Tuning a nanobody against an OmpR/PhoB-type domain

The starting design was a 119-residue nanobody set against an OmpR/PhoB-type domain-containing protein from Reticulibacter mediterranei. All structures and outcomes here are a model's predictions, plausible but untested by experiment.

Target: MFLENATLQETLQRTSWKSYEVFLLEAAHTLFIYDPAHETLFHINTTPNEFLILTRLLHAPPREVIPFQELFPFASEQAGGSPAPLQRHISRLKKKLPSHWIISCETWFGYYLWERAS

Starting nanobody: QVQLQESGGGLVQAGGSLRLSCAASGTTSSEYGDGWYRQAPGKQREWVAGINYRGRTRYADFVKGRFTISRDNAKNTVFLQMNSLKPEDTAVYYCNRVKRGSMGDDGPWGKGTQVTVSS

Computed backbone of the complex, before any changes:
Amino acid sequence: MFLENATLQETLQRTSWKSYEVFLLEAAHTLFIYDPAHETLFHINTTPNEFLILTRLLHAPPREVIPFQELFPFASEQAGGSPAPLQRHISRLKKKLPSHWIISCETWFGYYLWERAS
Amino acid sequence: QVQLQESGGGLVQAGGSLRLSCAASGTTSSEYGDGWYRQAPGKQREWVAGINYRGRTRYADFVKGRFTISRDNAKNTVFLQMNSLKPEDTAVYYCNRVKRGSMGDDGPWGKGTQVTVSS
């Protein structure tokens, strides 16, 4: 990278979730999810709202419920995208994930991310 | 399709107790949970407690250990034991039955039972 402008200085963040390596490009609202067991790379383009929601879920252990109260702000206009009910953002986000990555609702409490066993 | 009937409301002194019941008919699915909500005059309906399809219970923060939700599957009935009642608990209490995986904030709703707590 030989250019030094704001559009080229996006910070790549790296985290893990279970056996996956996850690369977060915050300014682009983009994730890359690497599965080393199957040598597969998933490319996930999200809205600003979806990025915040998914990132919050990824920084929790599998099946740990994230309360609705932590997630409601990510559905608002202040999160940088179109305001809509949290449920709508979740529904759209689900369609972008690897098919074995599941977002489930613990009724009255919140959402959690988990991996469907094969 | 499902019908819900609340009962057990009434007038009680502050510090007293009431036990609400919600009898359900028309459903046998193990994929439903049951919730209790309340609505005071001029206020929005608010969630009080829930018991999900697996029997896990949850409570709103204002409950602070004063209320207990339970279920009798043989009678298809859900209960709300309310102890240490305060005047701010005065409201119409509703039960609902919610599908697995929903947020829990929609019907079907019962007709409600009035709880009045006097100081």

Residues are numbered sequentially along each chain, with no antibody scheme. The nanobody began gathered around the target's loop residue W108, which hydrogen-bonded to framework Y37 and lay against framework W47 and CDR3's V98. From CDR2, R56 formed a salt bridge with target E106, and R58 leaned on target F109. CDR3 added backbone hydrogen bonds to target T107 and W108, while its M103 reached toward the target's helices. Every mutation below was made in the nanobody and compared with the baseline, the best design up to that point.

1. M103D replaced a CDR3 methionine that rested against target F68, F72 and Q87 and shared a backbone hydrogen bond with W108. The predicted verdict for binding was improvement, and this became the baseline. The nanobody repositioned, with D103 against target S82 and Q87, and its W47 and R58 engaging target G80. Its Y37 and G104 lost their hydrogen bonds to W108. A short, polar side chain may have suited the serine and glutamine, allowing a closer fit to the loop around G80.

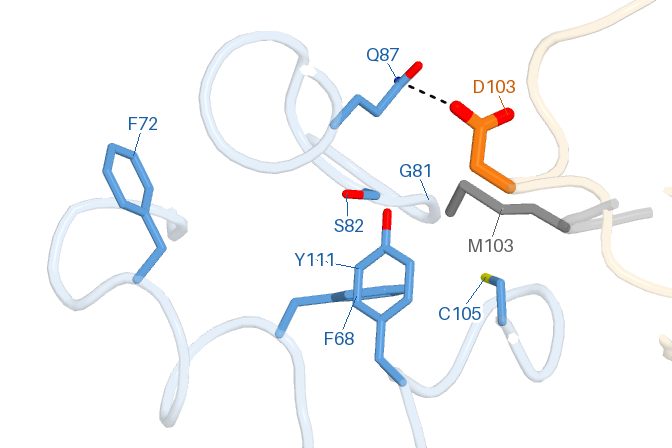
Position 103 in M103D, near target F68, F72, S82 and Q87, with the old side chain gray, the new one orange and target residues blue. Dashes in these pictures mark polar contacts in a single prediction; a bond that most other predictions lack is treated as absent in the text.

2. G35A/R58W/G104Y changed one residue in each CDR. Both glycines only grazed target W108, whereas R58 hydrogen-bonded to the backbone of target G80 and W108 and lay against W108 and F109. In a word, the prediction was worse, and by a wide margin. The model could not place the nanobody with confidence. Lost arginine hydrogen bonds or crowding around W108 could be responsible, but the three mutations cannot be separated.

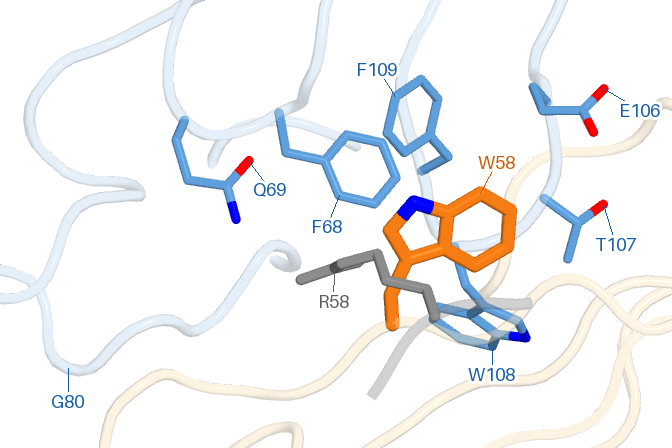
R58W shown with target G80, W108 and F109.

3. G33V/V98P/D106G altered G33 in CDR1 and D106 in CDR3, neither in regular contact with the target, along with V98, which brushed target T107. The predicted direction for binding was upward, and all three were carried forward. V33 met target E106 and W108, and P98 settled against T107 and W108, while G106 stayed clear. The nanobody's Y37 regained its hydrogen bond to W108, though R54 and R56 lost salt bridges to E106. A snugger nonpolar surround for the tryptophan plausibly outweighed that loss, but no single mutation can take the credit.

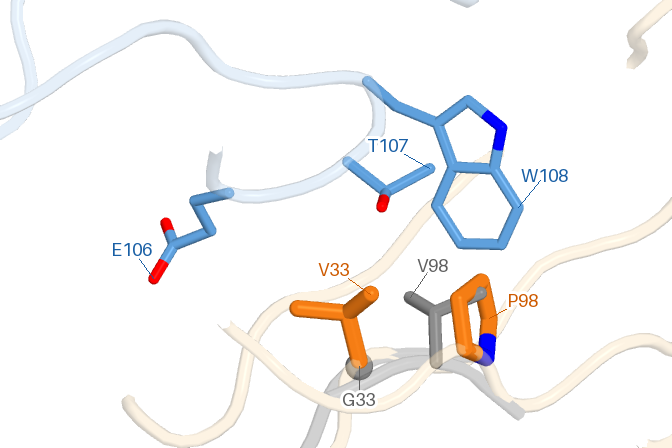
G33V and V98P beside target E106, T107 and W108.

4. S29F put an aromatic ring in place of a CDR1 serine that had no lasting contact with the target. The model marked it affinity-neutral, and the baseline stayed. F29 found no partner either, probably because this position lay outside the interface.

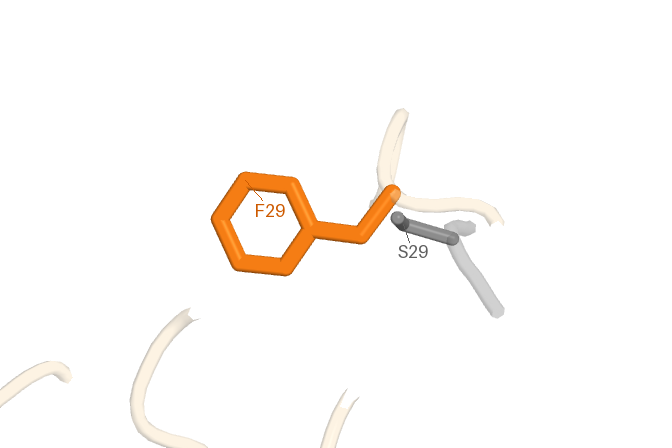
S29F, with no target residue close enough to draw.

5. G50Y enlarged a CDR2 glycine that lightly touched target W108 and F109. With it in the baseline, predicted binding declined, so it was dropped. Y50 did lie against W108, but the nanobody moved, its W47 losing W108 and its N52 losing target F109. The new side chain seemed to win its contact at its neighbours' expense.

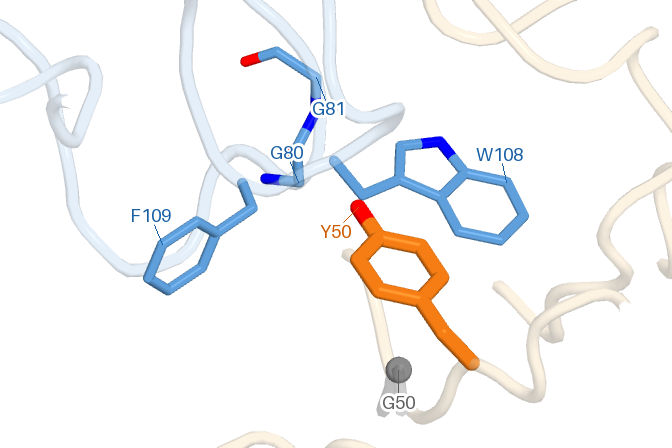
G50Y with target G80, G81, W108 and F109.

6. V33K swapped the CDR1 valine resting on target E106 and W108 for a lysine. The computed verdict was severe impairment, and the valine stayed. The nanobody shifted, and K33 lay along target T107 and W108 without pairing with E106. Its D103 gained contacts, but R100 lost a salt bridge to E106 and D61 left target Q78. A long, charged side chain was probably a poor substitute for a compact, nonpolar one beside the tryptophan.

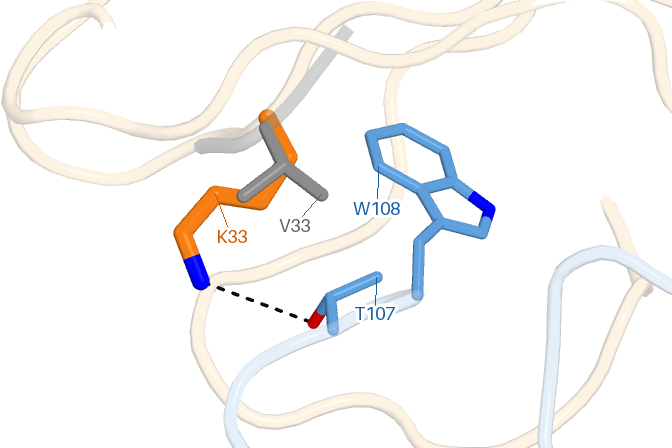
V33K next to target T107 and W108.

7. G50K gave a lysine to the glycine at the edge of target W108 and F109. One word for the predicted result would be worse, and greatly so. No reliable arrangement of the complex emerged, and the mutation was discarded. Space there was probably tight, and burying a charge beside two aromatic rings may have added to the cost.

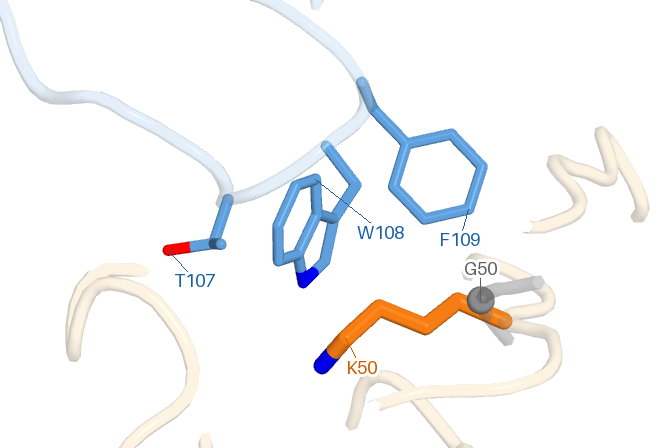
G50K among target T107, W108 and F109.

8. N52H/Y59K/R100D changed two CDR2 residues and one in CDR3. N52 hydrogen-bonded to target E106 and touched F109, and Y59 had no consistent contact. R100 formed a salt bridge with E106, lay against target Y112 and sat near the like-charged target R63. Predicted binding moved in neither direction, and the baseline was kept. H52 touched E106 and F109, while K59 stayed clear. D100 hydrogen-bonded to the target's T107 backbone but brought its negative charge near E106, which now paired with the nanobody's R56. Gains and losses may have cancelled.

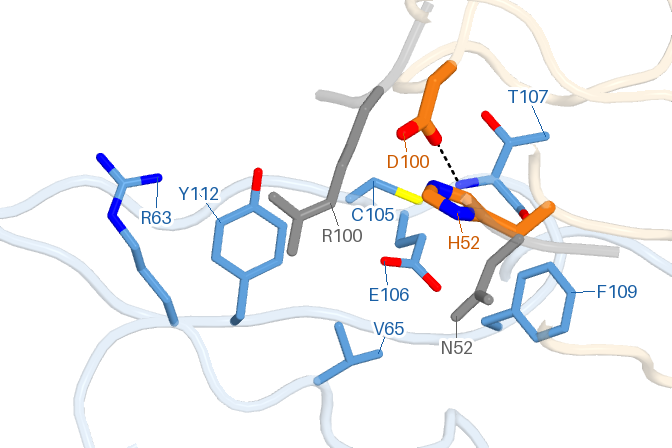
R100D and N52H with target R63, E106, T107, F109 and Y112.

9. G101M replaced a CDR3 glycine whose backbone hydrogen-bonded to that of target C105. It was annotated as affinity-reducing in the model and set aside. M101 merely skimmed target S104, C105 and Y112, and the C105 bond disappeared, while the nanobody's K99 and R100 formed backbone hydrogen bonds to target T107. The loop may have needed glycine's flexibility to sit well against the target's strand.

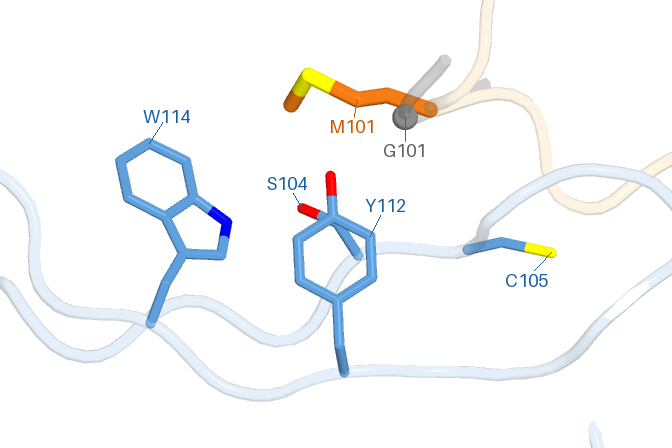
G101M near target S104, C105 and Y112.

10. R54D/R58M/K99R changed two residues that stood clear of the target, R54 and K99, together with R58. That arginine hydrogen-bonded to the backbone of target A79, G80 and W108 and touched W108 and F109. Once these were introduced, expected binding fell sharply, and none was kept. D54 made no contact, and R99 only brushed target T107. M58 still lay against both aromatic rings, but its side chain could not supply the hydrogen bonds. That loss was a likely contributor, though it was not tested alone here.

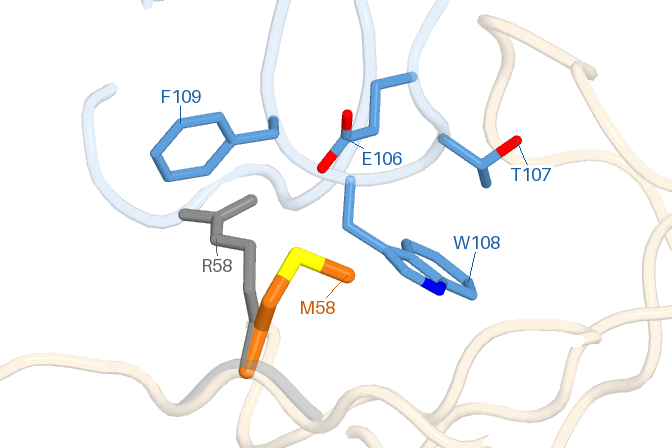
R58M beside target E106, T107, W108 and F109.

11. K99S shortened a CDR3 lysine that had no settled partner on the target. The verdict on predicted binding was improvement, making this the new baseline. S99 itself only grazed target T107. Nearby, the nanobody's D103 gained a backbone hydrogen bond with target S82 and contacts with Q87 and C105, while R100 let go of target E106 and Y112. The benefit was probably indirect, through the seating of CDR3, although similar D103 contacts had not rescued V33K.

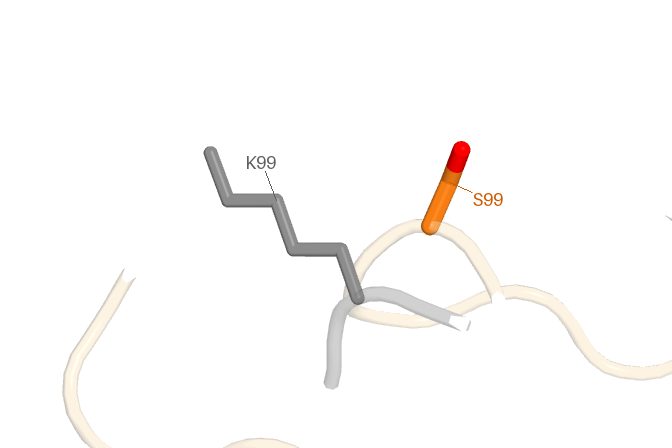
K99S, with no target residue within drawing range.

12. Y53T trimmed a CDR2 tyrosine in glancing contact with target E106. The prediction came down to one word, neutral, and the baseline stood. T53 touched E106 just as lightly, and the nanobody's W47 picked up target A79. The ring apparently contributed little.

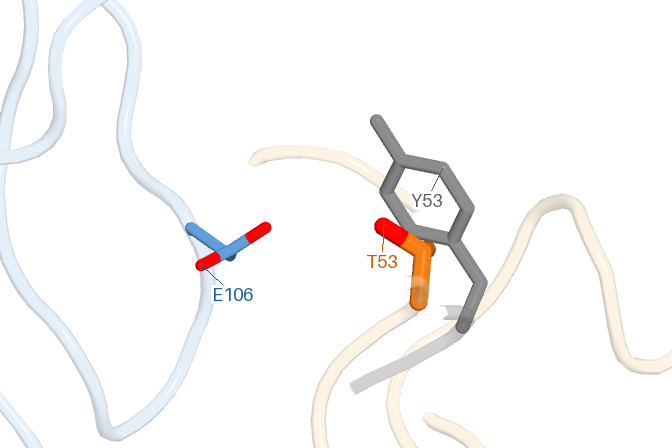
Y53T with target E106.

13. G50L placed a leucine at the glycine bordering target W108 and F109. Computed binding headed steeply downward, and the glycine was retained. The model found no trustworthy placement for the nanobody. With aromatic, charged and aliphatic replacements all faring badly, lack of room was the simplest inference. Size alone did not set the penalty, however, since tyrosine had cost less.

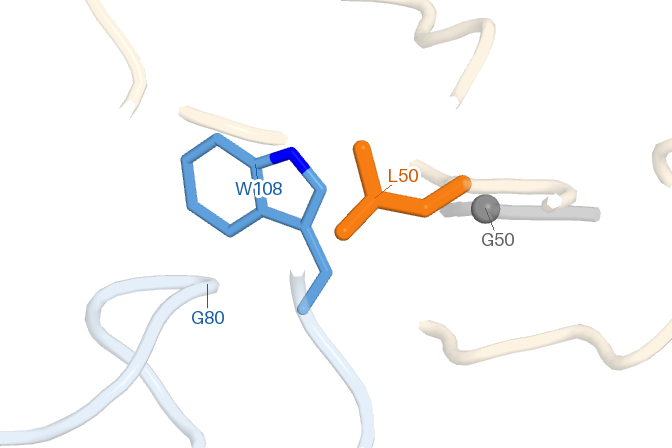
G50L alongside target G80 and W108.

14. R58Y changed only the CDR2 arginine, which by then hydrogen-bonded to the backbone of target E77, A79, G80 and W108 and leaned on F109. The model's annotation was strongly affinity-reducing, so R58 stayed. Y58 kept F109 and hydrogen-bonded to target E106, but the backbone bonds were gone, and the nanobody's V33 and R56 both lost F109. Arginine's guanidinium group can donate hydrogen bonds to several carbonyls at once, and it had probably tied two target loops together in a way tyrosine could not.

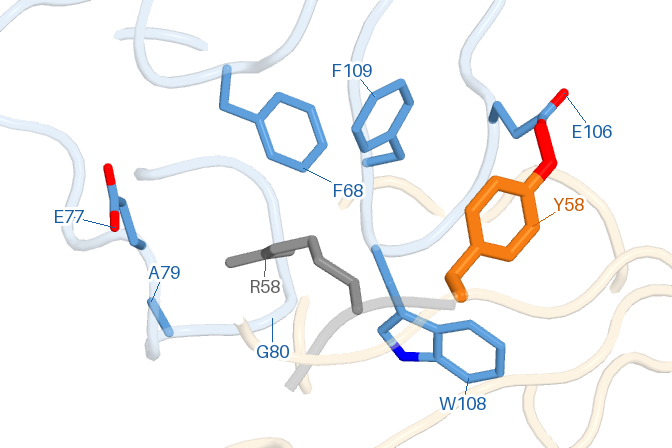
R58Y with target E77, A79, G80, E106, W108 and F109.

15. V33G/R58N/D103M restored two starting residues and shortened the arginine. V33 lay against target W108 and F109, and R58 held its backbone hydrogen bonds. D103 hydrogen-bonded to target Y111 and, backbone to backbone, to S82, and also touched Q87 and C105. With these mutations, predicted binding declined heavily, and the baseline remained. The nanobody moved, G33 hardly reached W108, and N58 kept only the W108 backbone bond and its F109 contact. M103 returned to target F68, and salt bridges from the nanobody's R54 and R56 to target E106 reappeared without making up the loss. The blame cannot be divided among the three.

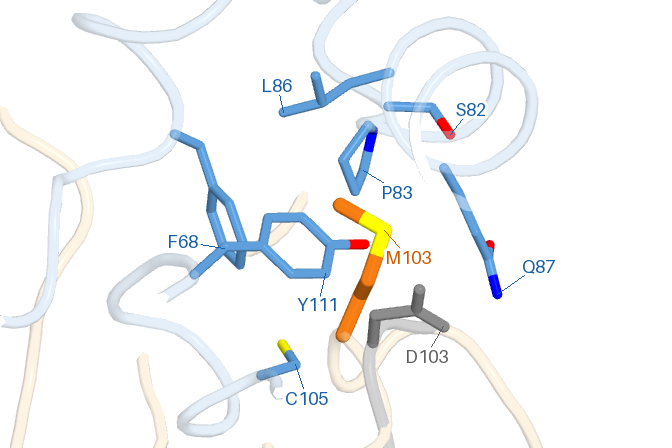
D103M with target F68, S82, P83, Q87 and Y111.

16. G101W put a tryptophan at the CDR3 glycine, which in this baseline only skimmed target C105 and T107. The modelled verdict was impairment, and it was not adopted. The nanobody's S99, R100 and W101 formed backbone hydrogen bonds to T107, but P98 lost its contact there and D61 left target Q78. As with methionine, a bulky replacement seemed to rearrange the loop without finding a useful pocket.

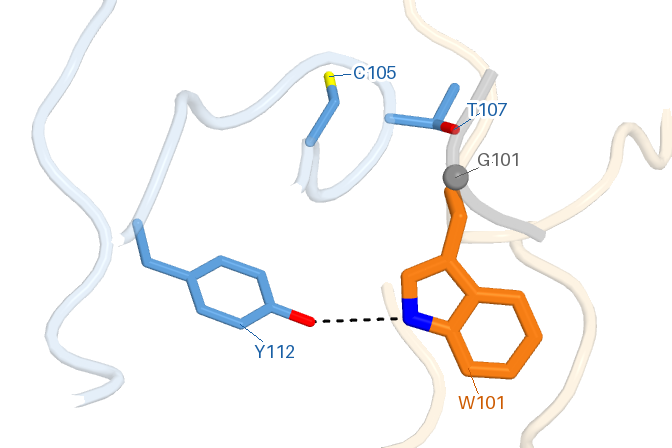
G101W near target C105, T107 and Y112.

The best design overall came from design 11 and carried G33V/V98P/K99S/M103D/D106G. It was predicted to bind far better than the start, with moderate confidence in the modelled interface.

Final nanobody: QVQLQESGGGLVQAGGSLRLSCAASGTTSSEYVDGWYRQAPGKQREWVAGINYRGRTRYADFVKGRFTISRDNAKNTVFLQMNSLKPEDTAVYYCNRPSRGSDGDGGPWGKGTQVTVSS

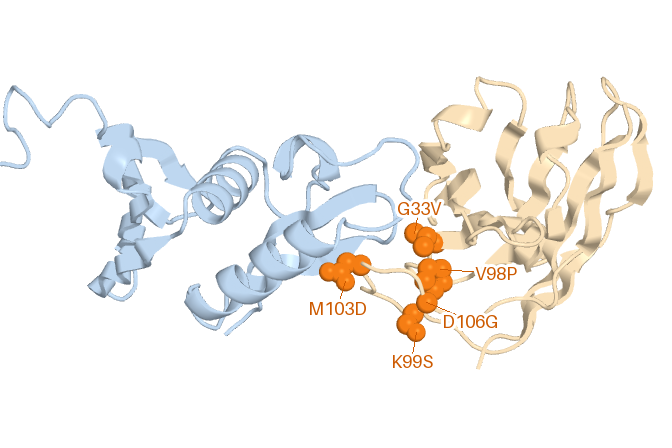
The final complex, with the target pale blue, the nanobody pale orange and the side chains that differ from the start as orange spheres.

The predictions favor a binder built around the target's W108 and F109. On the nanobody, that meant aromatic Y37 and W47 against the tryptophan, compact nonpolar V33 and P98 (which arrived together) beside it, and N52 and R56 against F109. They favor arginine at 58, bonding to the backbone of both the E77 to G80 loop and W108, and every design that replaced it was predicted to bind far worse. In CDR3, they favor a small serine at 99 and an aspartate at 103 facing target S82, Q87 and Y111.

The predictions argue against lysine at nanobody position 33 and against filling in the glycines at 50 and 101. The mutations tried at 29 and 53 made little difference. Salt bridges to target E106 appeared dispensable, since two predicted improvements came with their loss. What this target seems to want is a close fit around its tryptophan and hydrogen bonds to its loop backbone.